# Substitutions in a minibinder against a RelE/ParE family toxin

The target was a type II toxin-antitoxin system RelE/ParE family toxin from a Terriglobia bacterium.

Target sequence: MSRYSVSPQAVDDLFEIWRLIARDDEEVADRVESEFYELFDTLGRMPGLGHQRSDLTRNKVLFFPLYSYLIVYQPGVNPIRIVTIIHGRRNVKRVLKERL

Starting binder sequence: SRFLRKLREAIEEVAEEYDLDEESRDALLDVADAAARSDENDRFAKRLFRLVFEFAEEQGVSAGTAAEYSRRFRKIFFRR

Co-folded model of the target and the binder:
Amino acid sequence: MSRYSVSPQAVDDLFEIWRLIARDDEEVADRVESEFYELFDTLGRMPGLGHQRSDLTRNKVLFFPLYSYLIVYQPGVNPIRIVTIIHGRRNVKRVLKERL
Amino acid sequence: SRFLRKLREAIEEVAEEYDLDEESRDALLDVADAAARSDENDRFAKRLFRLVFEFAEEQGVSAGTAAEYSRRFRKIFFRR
């Protein structure tokens, strides 16, 4: 049984990230996406690895960075739930209001 | 067509890997057939990608494996 689940929003986010990278280098896009899923498995094994950002949201989620992206996940459910992935240079607080 | 043949081949691999029942396999094939007959390929591509993940979750297949199949489908649609 998987140690994590991926929300429909996060699936769409990963597709968009893949698509943007693939315009320049399809093999890099594949590798980056694989790295996200490997990290999700790690977070499922150790749900406390991320950190809180009460400045960004009051919802019970943690944040973990990979490249320029922030993985947003719920650690308090089993399996953990990957909620969304946001580019760190976006207005993360505003994006989270729409997605949480 | 070559496009439909590639889609069907990828779907059969998913169906075998996920051990899908007939109804689930037919759902994937219906989307592929619709994609081959339609100008709205992005709509059907997105539906196919979502079903691959939904069936993975139902059958206990890892999301990483589902992503691998989803990338294969994405390449078929976008290299067209």
């Amino acid at each position: 049984m998987s140690r994590y689940s991926v929300s429909p929003q996060a699936v769409d986010d990963l597709f968009e990230i893949w698509r943007l990278i693939a315009r320049d280098d399809e093999e890099v896009a594949d590798r980056v996406e694989s790295e996200f899923y490997e990290l999700f498995d790690t977070l499922g094994r150790m749900p406390g690895l991320g950190h809180q950002r009460s400045d960004l949201t009051r919802n019970k989620v943690l944040f973990f960075p990979l490249y320029s992206y922030l993985i947003v996940y719920q650690p308090g459910v089993n399996p953990i739930r990957i909620v969304t992935i946001i580019h760190g240079r976006r207005n993360v607080k505003r994006v989270l209001k729409e997605r949480l | 067509s070559r496009f439909l043949r590639k889609l069907r081949e990828a779907i059969e691999e998913v169906a075998e890997e996920y051990d899908l029942d007939e109804e689930s396999r037919d759902a994937l094939l219906d989307v592929a057939d619709a994609a081959a007959r339609s100008d709205e390929n992005d709509r059907f591509a997105k539906r196919l990608f979502r079903l691959v993940f939904e069936f993975a979750e139902e059958q206990g297949v890892s999301a990483g494996t589902a992503a691998e199949y989803s990338r294969r489908f994405r390449k078929i649609f976008f290299r067209r």

All structures and binding outcomes below were predicted by computer, not measured.

## Trial 1. K46M + A67E

With K46M + A67E, predicted binding was much weaker, and the starting sequence remained the working design. Binder Lys46, in helix 3, had grazed target Asp12, while Ala67, in helix 4, had rested against target Tyr37. The variant could not be placed reliably on the target. A larger, charged side chain may have fitted poorly against the tyrosine ring, but the two substitutions were not tested separately.

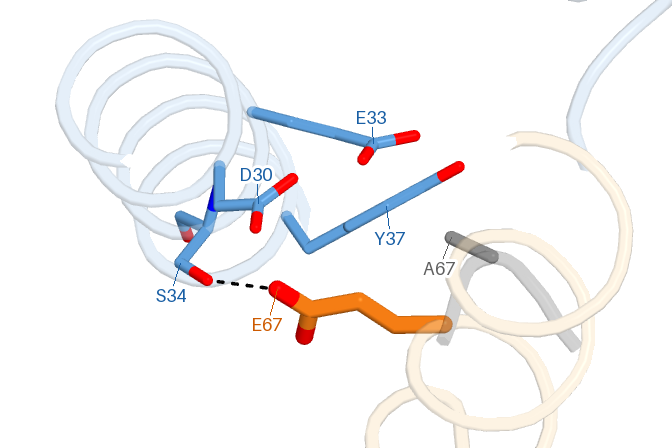
A67E, with the old side chain in gray, the new one in orange, and target Asp30, Glu33, Ser34 and Tyr37 in blue. Throughout, dashed lines are the polar contacts of just the one model drawn; the text follows the consensus of the predictions, so the two can differ.

## Trial 2. Q59R

Q59R was predicted to be beneficial and was carried forward. Neither glutamine nor arginine at this helix 3 position made a persistent contact with the target. Elsewhere, binder Asp42, Ala45 and Phe49 gained contacts with target Arg19, Phe15 and Val11, respectively, while binder Arg71 lost contact with target Trp18. The benefit was presumably indirect, perhaps reflecting how helix 3 was seated.

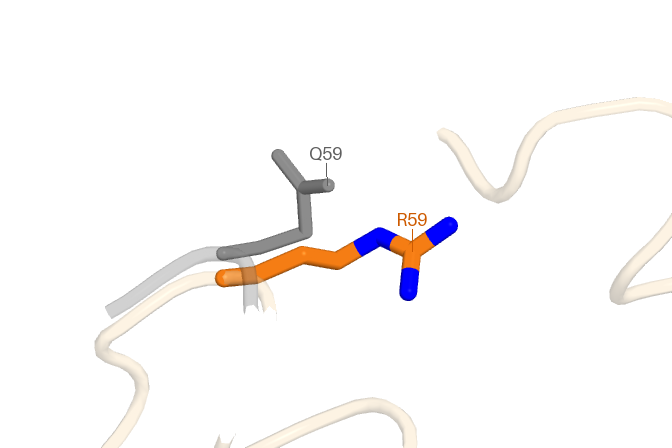
Q59R, with no target residue near enough to be drawn.

## Trial 3. R79H

R79H left predicted binding essentially unchanged and was not adopted. Binder Arg79, near the end of helix 4, had formed a salt bridge with target Glu26. Histidine lay against the same glutamate and hydrogen-bonded to it, so one polar interaction apparently stood in for another.

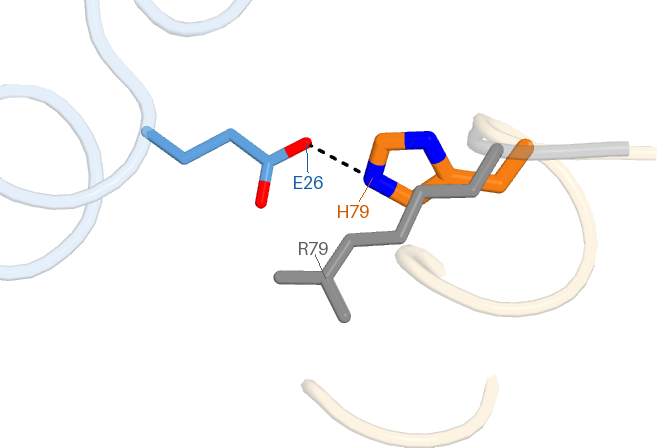
R79H beside target Glu26.

## Trial 4. F53H

The modelled interface improved with F53H, which entered the working design. Binder Phe53, in helix 3, had made nonpolar contacts with target Val6, Val11 and Tyr37. Histidine gave up Val6, kept Val11 and engaged Tyr37 through a hydrogen bond instead. This site probably suited a ring that could both cover a valine and offer a polar partner to the tyrosine.

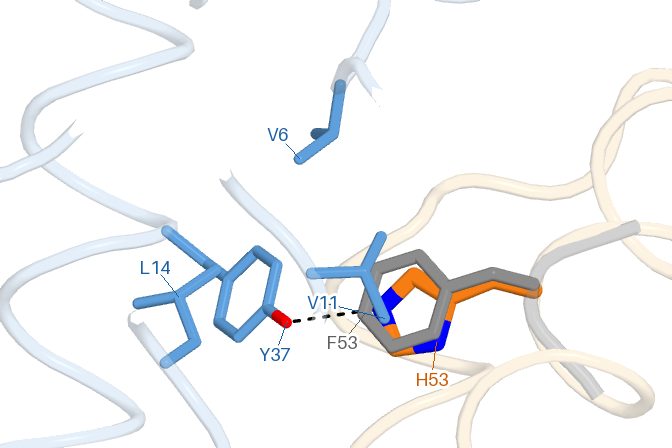
F53H among target Val6, Val11, Leu14 and Tyr37.

## Trial 5. K46L

K46L was predicted to be neutral, and the working design stayed as it was. Binder Lys46 had lain along target Asp12, Phe15 and Glu16, forming a salt bridge with the last. Leucine touched only Phe15, and binder Lys75 lost its contact with target Trp18. The salt bridge therefore seemed dispensable, or was offset by leucine's hydrophobic contact with the aromatic ring.

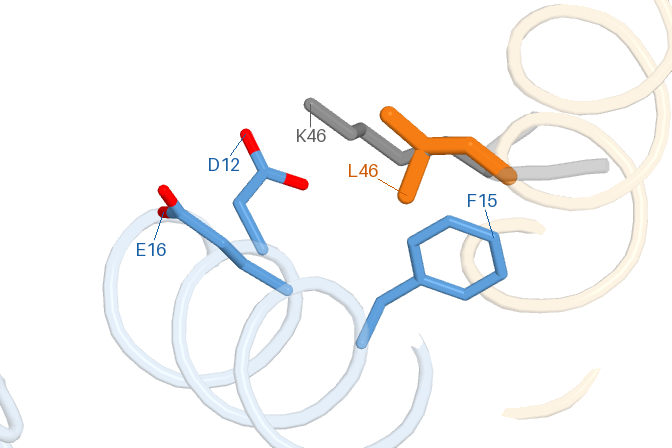
K46L with target Asp12, Phe15 and Glu16.

## Trial 6. R50E

R50E made the modelled interaction far weaker and was rejected. Binder Arg50, in helix 3, had formed a salt bridge with target Asp12, and with glutamate no dependable binding arrangement emerged. Reversing the charge likely turned an attraction into repulsion between carboxylates.

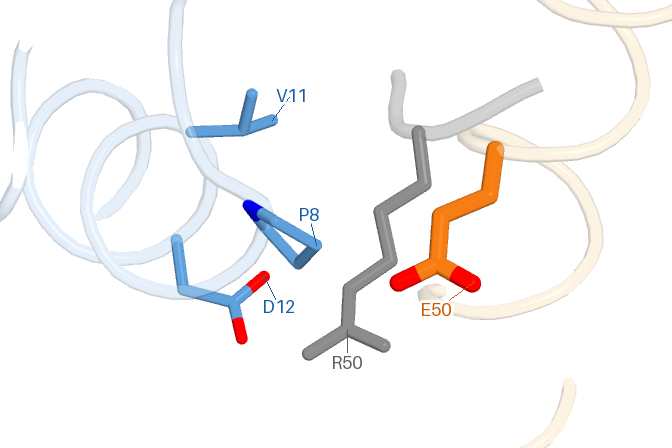
R50E near target Pro8, Val11 and Asp12.

## Trial 7. D19G + R71K

The D19G + R71K variant was predicted to bind more weakly and was set aside. Binder position 19, in a loop, had no lasting target contact before or after. Binder Arg71, in helix 4, had formed salt bridges with target Asp30 and Glu33 and hydrogen bonds with Ser34 and the Asp30 backbone. Lysine merely rested against Asp30. Binder Lys75 also lost its hold on target Trp18 and Asp30, although new salt bridges joined binder Glu57 to target Arg81 and binder Arg74 to target Asp30. The contacts pointed to R71K, but this trial alone could not assign the cause.

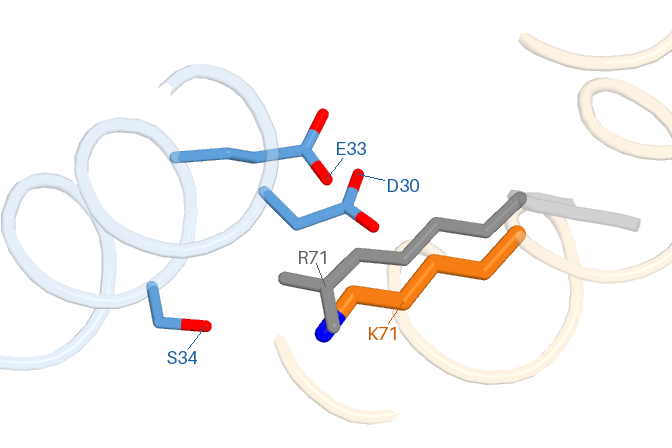
R71K in the double variant, with target Asp30, Glu33 and Ser34.

## Trial 8. R71A

R71A was predicted to be strongly deleterious and was discarded. The variant gave no trustworthy model of the complex. Alanine had neither the charge nor the reach to replace the bonds from binder Arg71 to target Asp30, Glu33 and Ser34, which plausibly explained the loss.

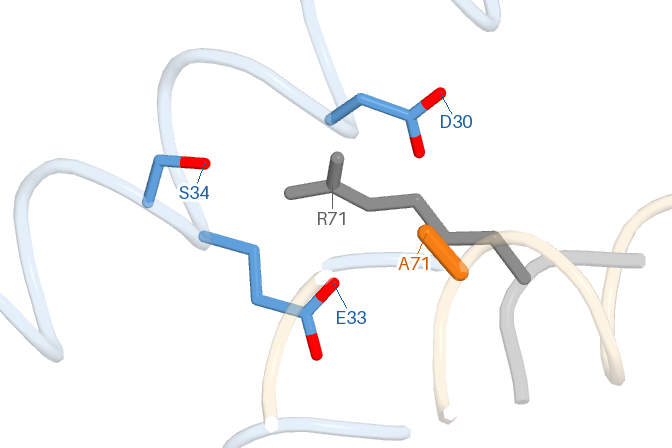
R71A facing target Asp30, Glu33 and Ser34.

## Trial 9. R74F

The modelled interface deteriorated sharply with R74F, so arginine was retained. Binder Arg74, in helix 4, had lain against target Phe15 and Trp18 while forming a salt bridge with Glu33. The variant's position on the target was uncertain. Phenylalanine could in principle suit the aromatic neighbours, but it could not pair with the glutamate, and its rigid ring may have fitted badly.

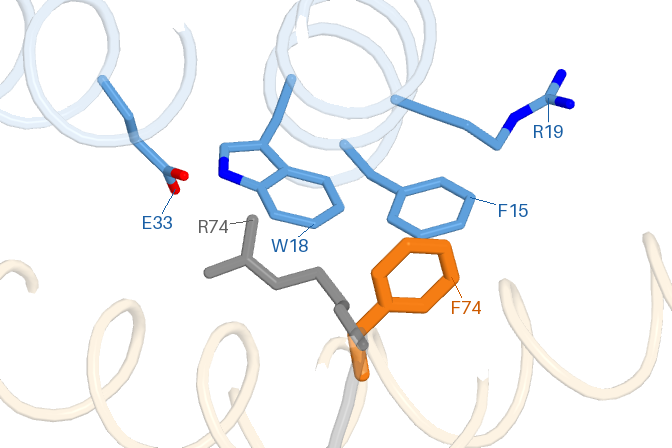
R74F with target Phe15, Trp18, Arg19 and Glu33.

## Trial 10. R74E

Predicted binding was much weaker with R74E, which was not kept. The complex could not be modelled with confidence. The substitution put a negative charge where binder Arg74 had paired with target Glu33, probably adding repulsion to the loss of the salt bridge.

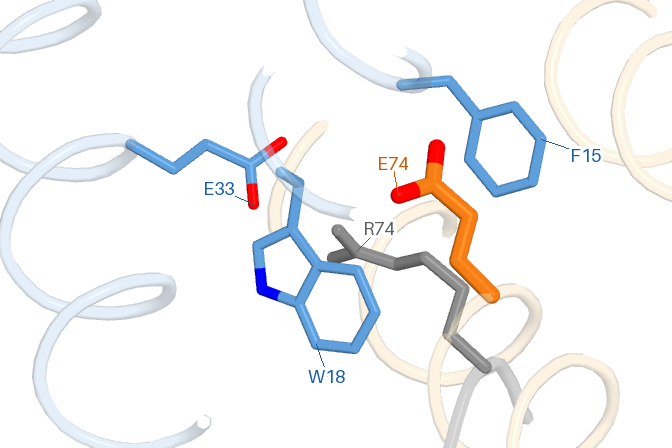
R74E with target Phe15, Trp18 and Glu33.

## Trial 11. R50L

The R50L variant was predicted to bind far more weakly and was dropped. Leucine lost the salt bridge to target Asp12 and only brushed Val11. Binder Phe49 also lost contact with target Leu14, and target Tyr37 lost its hydrogen bond to binder His53 and its contact with binder Ala63. Because an uncharged replacement was costly as well as an acidic one, the salt bridge itself appeared to matter, perhaps by holding helix 3 in register.

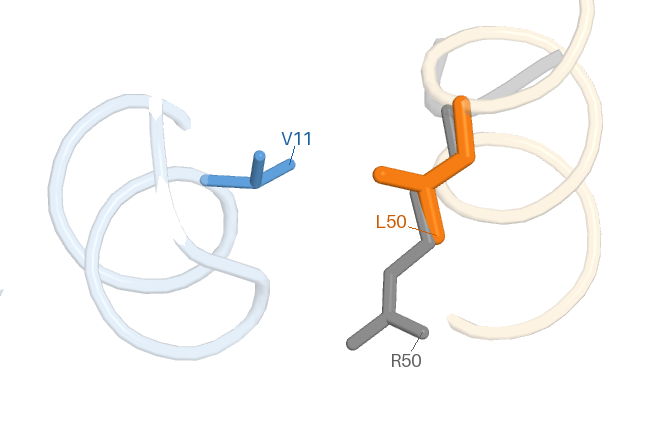
R50L near target Val11, with the previous binder superimposed on the new pose.

## Trial 12. R74M

With R74M the modelled interaction became much weaker, and the working design was unchanged. Methionine preserved the contacts with target Phe15 and Trp18 but not the salt bridge to Glu33. Neighbouring binder Arg71 gained contact with target Trp18 while losing its hydrogen bonds to Ser34 and the Asp30 backbone. The backbone hydrogen bond from binder Gly64 to target Tyr4 also disappeared. Covering the aromatic pair thus seemed insufficient without the charged group.

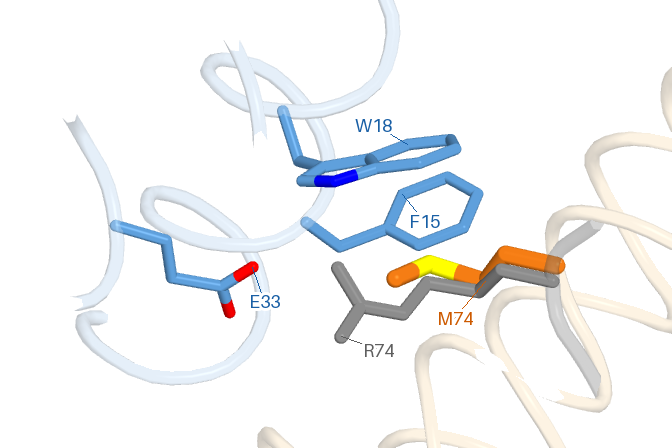
R74M against target Phe15, Trp18 and Glu33.

## Trial 13. R71K

R71K alone was predicted to be deleterious and was not adopted. As in trial 7, lysine touched target Asp30 but made none of arginine's salt bridges or hydrogen bonds. The salt bridges of binder Glu57, Arg74 and Lys75 rearranged as before, and Arg74 additionally lost contact with target Phe15. R71K was therefore enough to weaken predicted binding without D19G. Positive charge alone apparently could not replace the guanidinium group, which can bond to several partners at once.

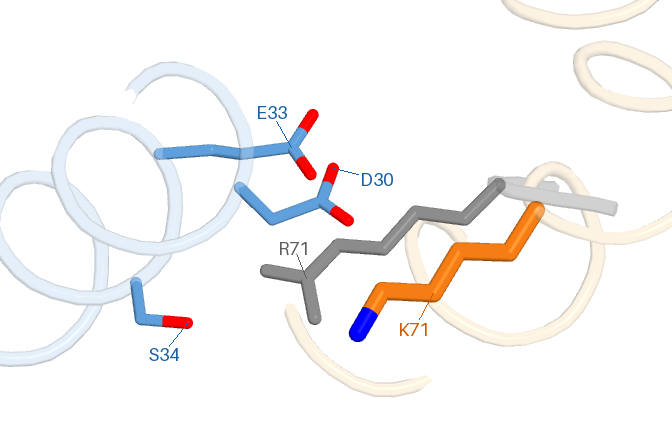
R71K as a single substitution, with target Asp30, Glu33 and Ser34.

## Trial 14. F49A

F49A was predicted to be neutral and was not carried forward. Binder Phe49, in helix 3, had covered target Val11, Leu14 and Phe15, whereas alanine scarcely reached Val11. Links from binder His53 and Ala63 to target Tyr37, and from binder Gly64 to target Tyr4, were also lost. New salt bridges from binder Glu57 and Lys75 to target Arg81 and Glu26, respectively, may have compensated, but the contacts did not clearly explain this tolerance.

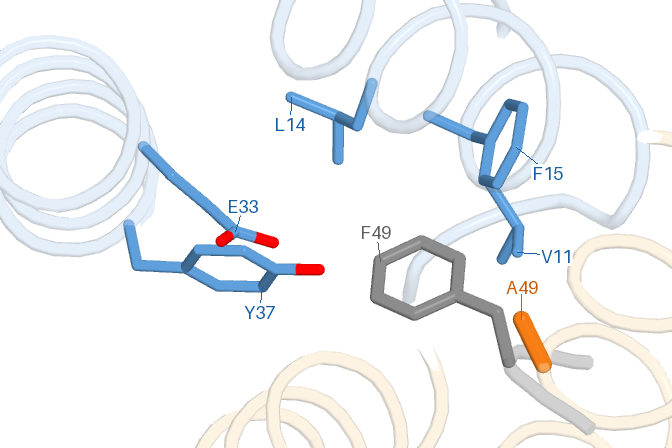
F49A amid target Val11, Leu14, Phe15, Glu33 and Tyr37.

## Trial 15. K46L + F78R

The K46L + F78R variant was predicted to bind more tightly and became the working design. Binder Leu46 kept lysine's contacts with target Asp12 and Phe15 but lost Glu16. In helix 4, binder Phe78 had lain against target Arg19, Ala22, Arg23 and Glu26, a largely charged surface. Arginine instead contacted target Trp18, Ala22 and Glu26, adding a hydrogen bond to the Ala22 backbone and a salt bridge with Glu26. Since K46L alone had been neutral on the same background, the gain probably came from these polar bonds, although F78R was never tested without Leu46.

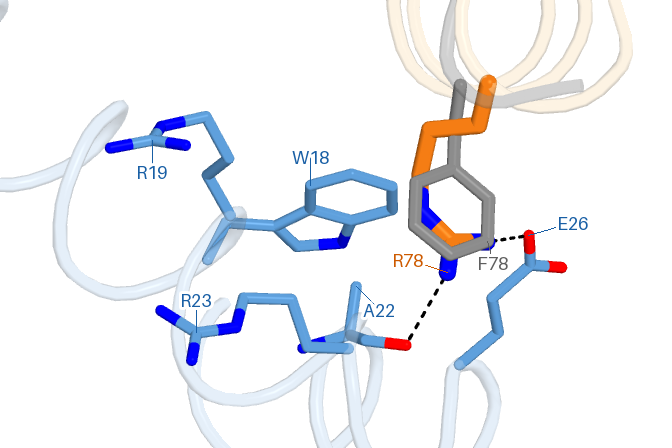
F78R with target Trp18, Arg19, Ala22, Arg23 and Glu26.

## Trial 16. F49L

F49L caused the modelled interface to deteriorate greatly and was rejected. Leucine still met target Val11 and Phe15 but no longer reached Leu14. Binder Asp42, Leu46 and Ala63 lost packing against target Arg19, Asp12 and Tyr37, respectively, while binder His53 settled against Tyr37 and binder Arg74 gained a salt bridge with target Asp30. Lost bulk was not a sufficient explanation, because the smaller alanine had been tolerated, albeit in an earlier working design. Leucine's branched shape or the changed background may have been responsible.

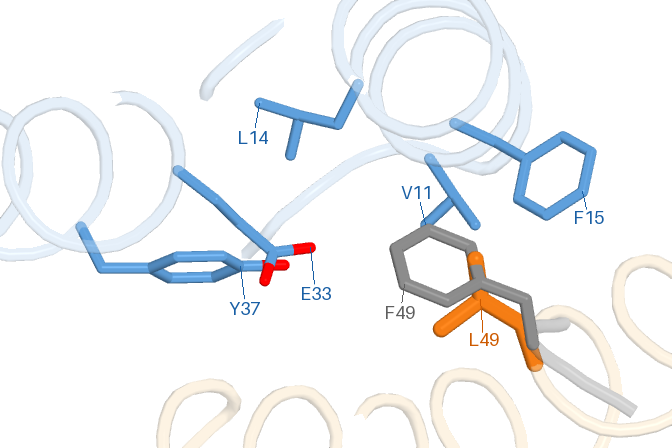
F49L amid target Val11, Leu14, Phe15, Glu33 and Tyr37.

## Trial 17. R74V

Predicted binding was far weaker with R74V, and the substitution was discarded. Valine kept contact with target Phe15 and Trp18 but offered no charge to Glu33. As with methionine, binder Arg71 gained contact with target Trp18 and lost its hydrogen bond to the Asp30 backbone, and binder Gly64 lost its bond to target Tyr4. Binder Phe49 also parted from target Leu14. Every replacement tried at position 74 lacked the positive charge, making the missing salt bridge the likeliest shared cause.

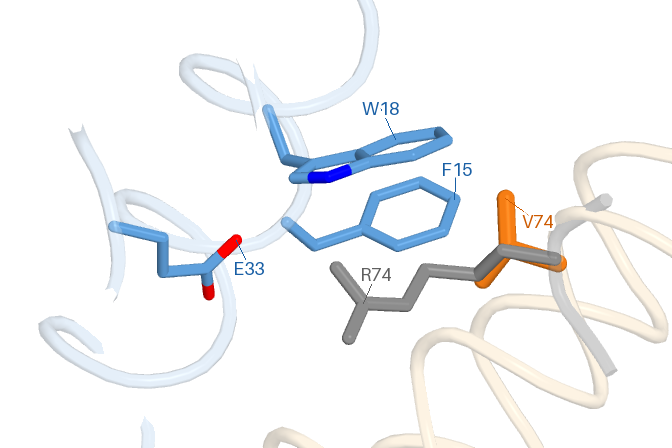
R74V beside target Phe15, Trp18 and Glu33.

## The final design and the target's preferences

The best design carried K46L + F53H + Q59R + F78R. It was predicted to bind much more tightly than the starting design, and its interface was modelled with confidence.

Final binder sequence: SRFLRKLREAIEEVAEEYDLDEESRDALLDVADAAARSDENDRFALRLFRLVHEFAEERGVSAGTAAEYSRRFRKIFRRR

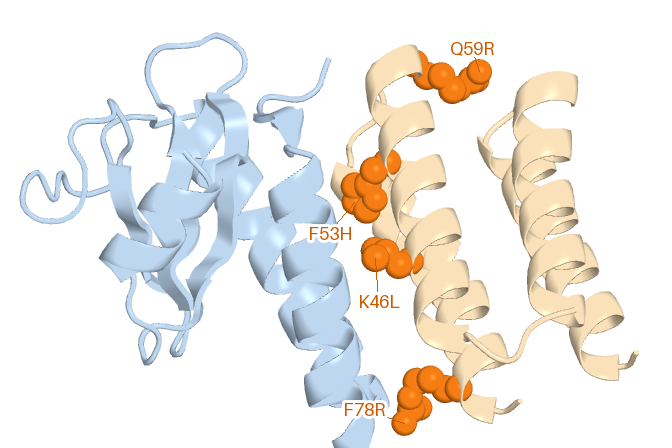
The final complex, with the target in pale blue, the binder in pale orange and the side chains that differ from the start as orange spheres.

The predictions favored a binder whose helices 3 and 4 presented arginines to the target's acidic residues. Binder Arg50 paired with target Asp12, Arg71 with target Asp30, Glu33 and Ser34, and Arg74 with target Glu33 while covering Phe15 and Trp18. Arginine also appeared preferable to phenylalanine at binder position 78, opposite target Glu26.

Near the target's nonpolar residues, the predictions favored histidine at binder position 53, touching target Val11 and hydrogen-bonding to Tyr37. The small binder residues Ala63, Gly64 and Ala67 lay along target Tyr4 and Tyr37, though none was varied alone. Binder position 46 accepted lysine or leucine, position 79 accepted arginine or histidine, and Arg59 helped without a stable contact of its own.

The predictions argued against acidic or nonpolar replacements at binder positions 50 and 74, against alanine or even lysine at 71, and against the K46M + A67E pair. At binder position 49, over target Val11, Leu14 and Phe15, they supported keeping phenylalanine and avoiding leucine, even though alanine had been tolerated.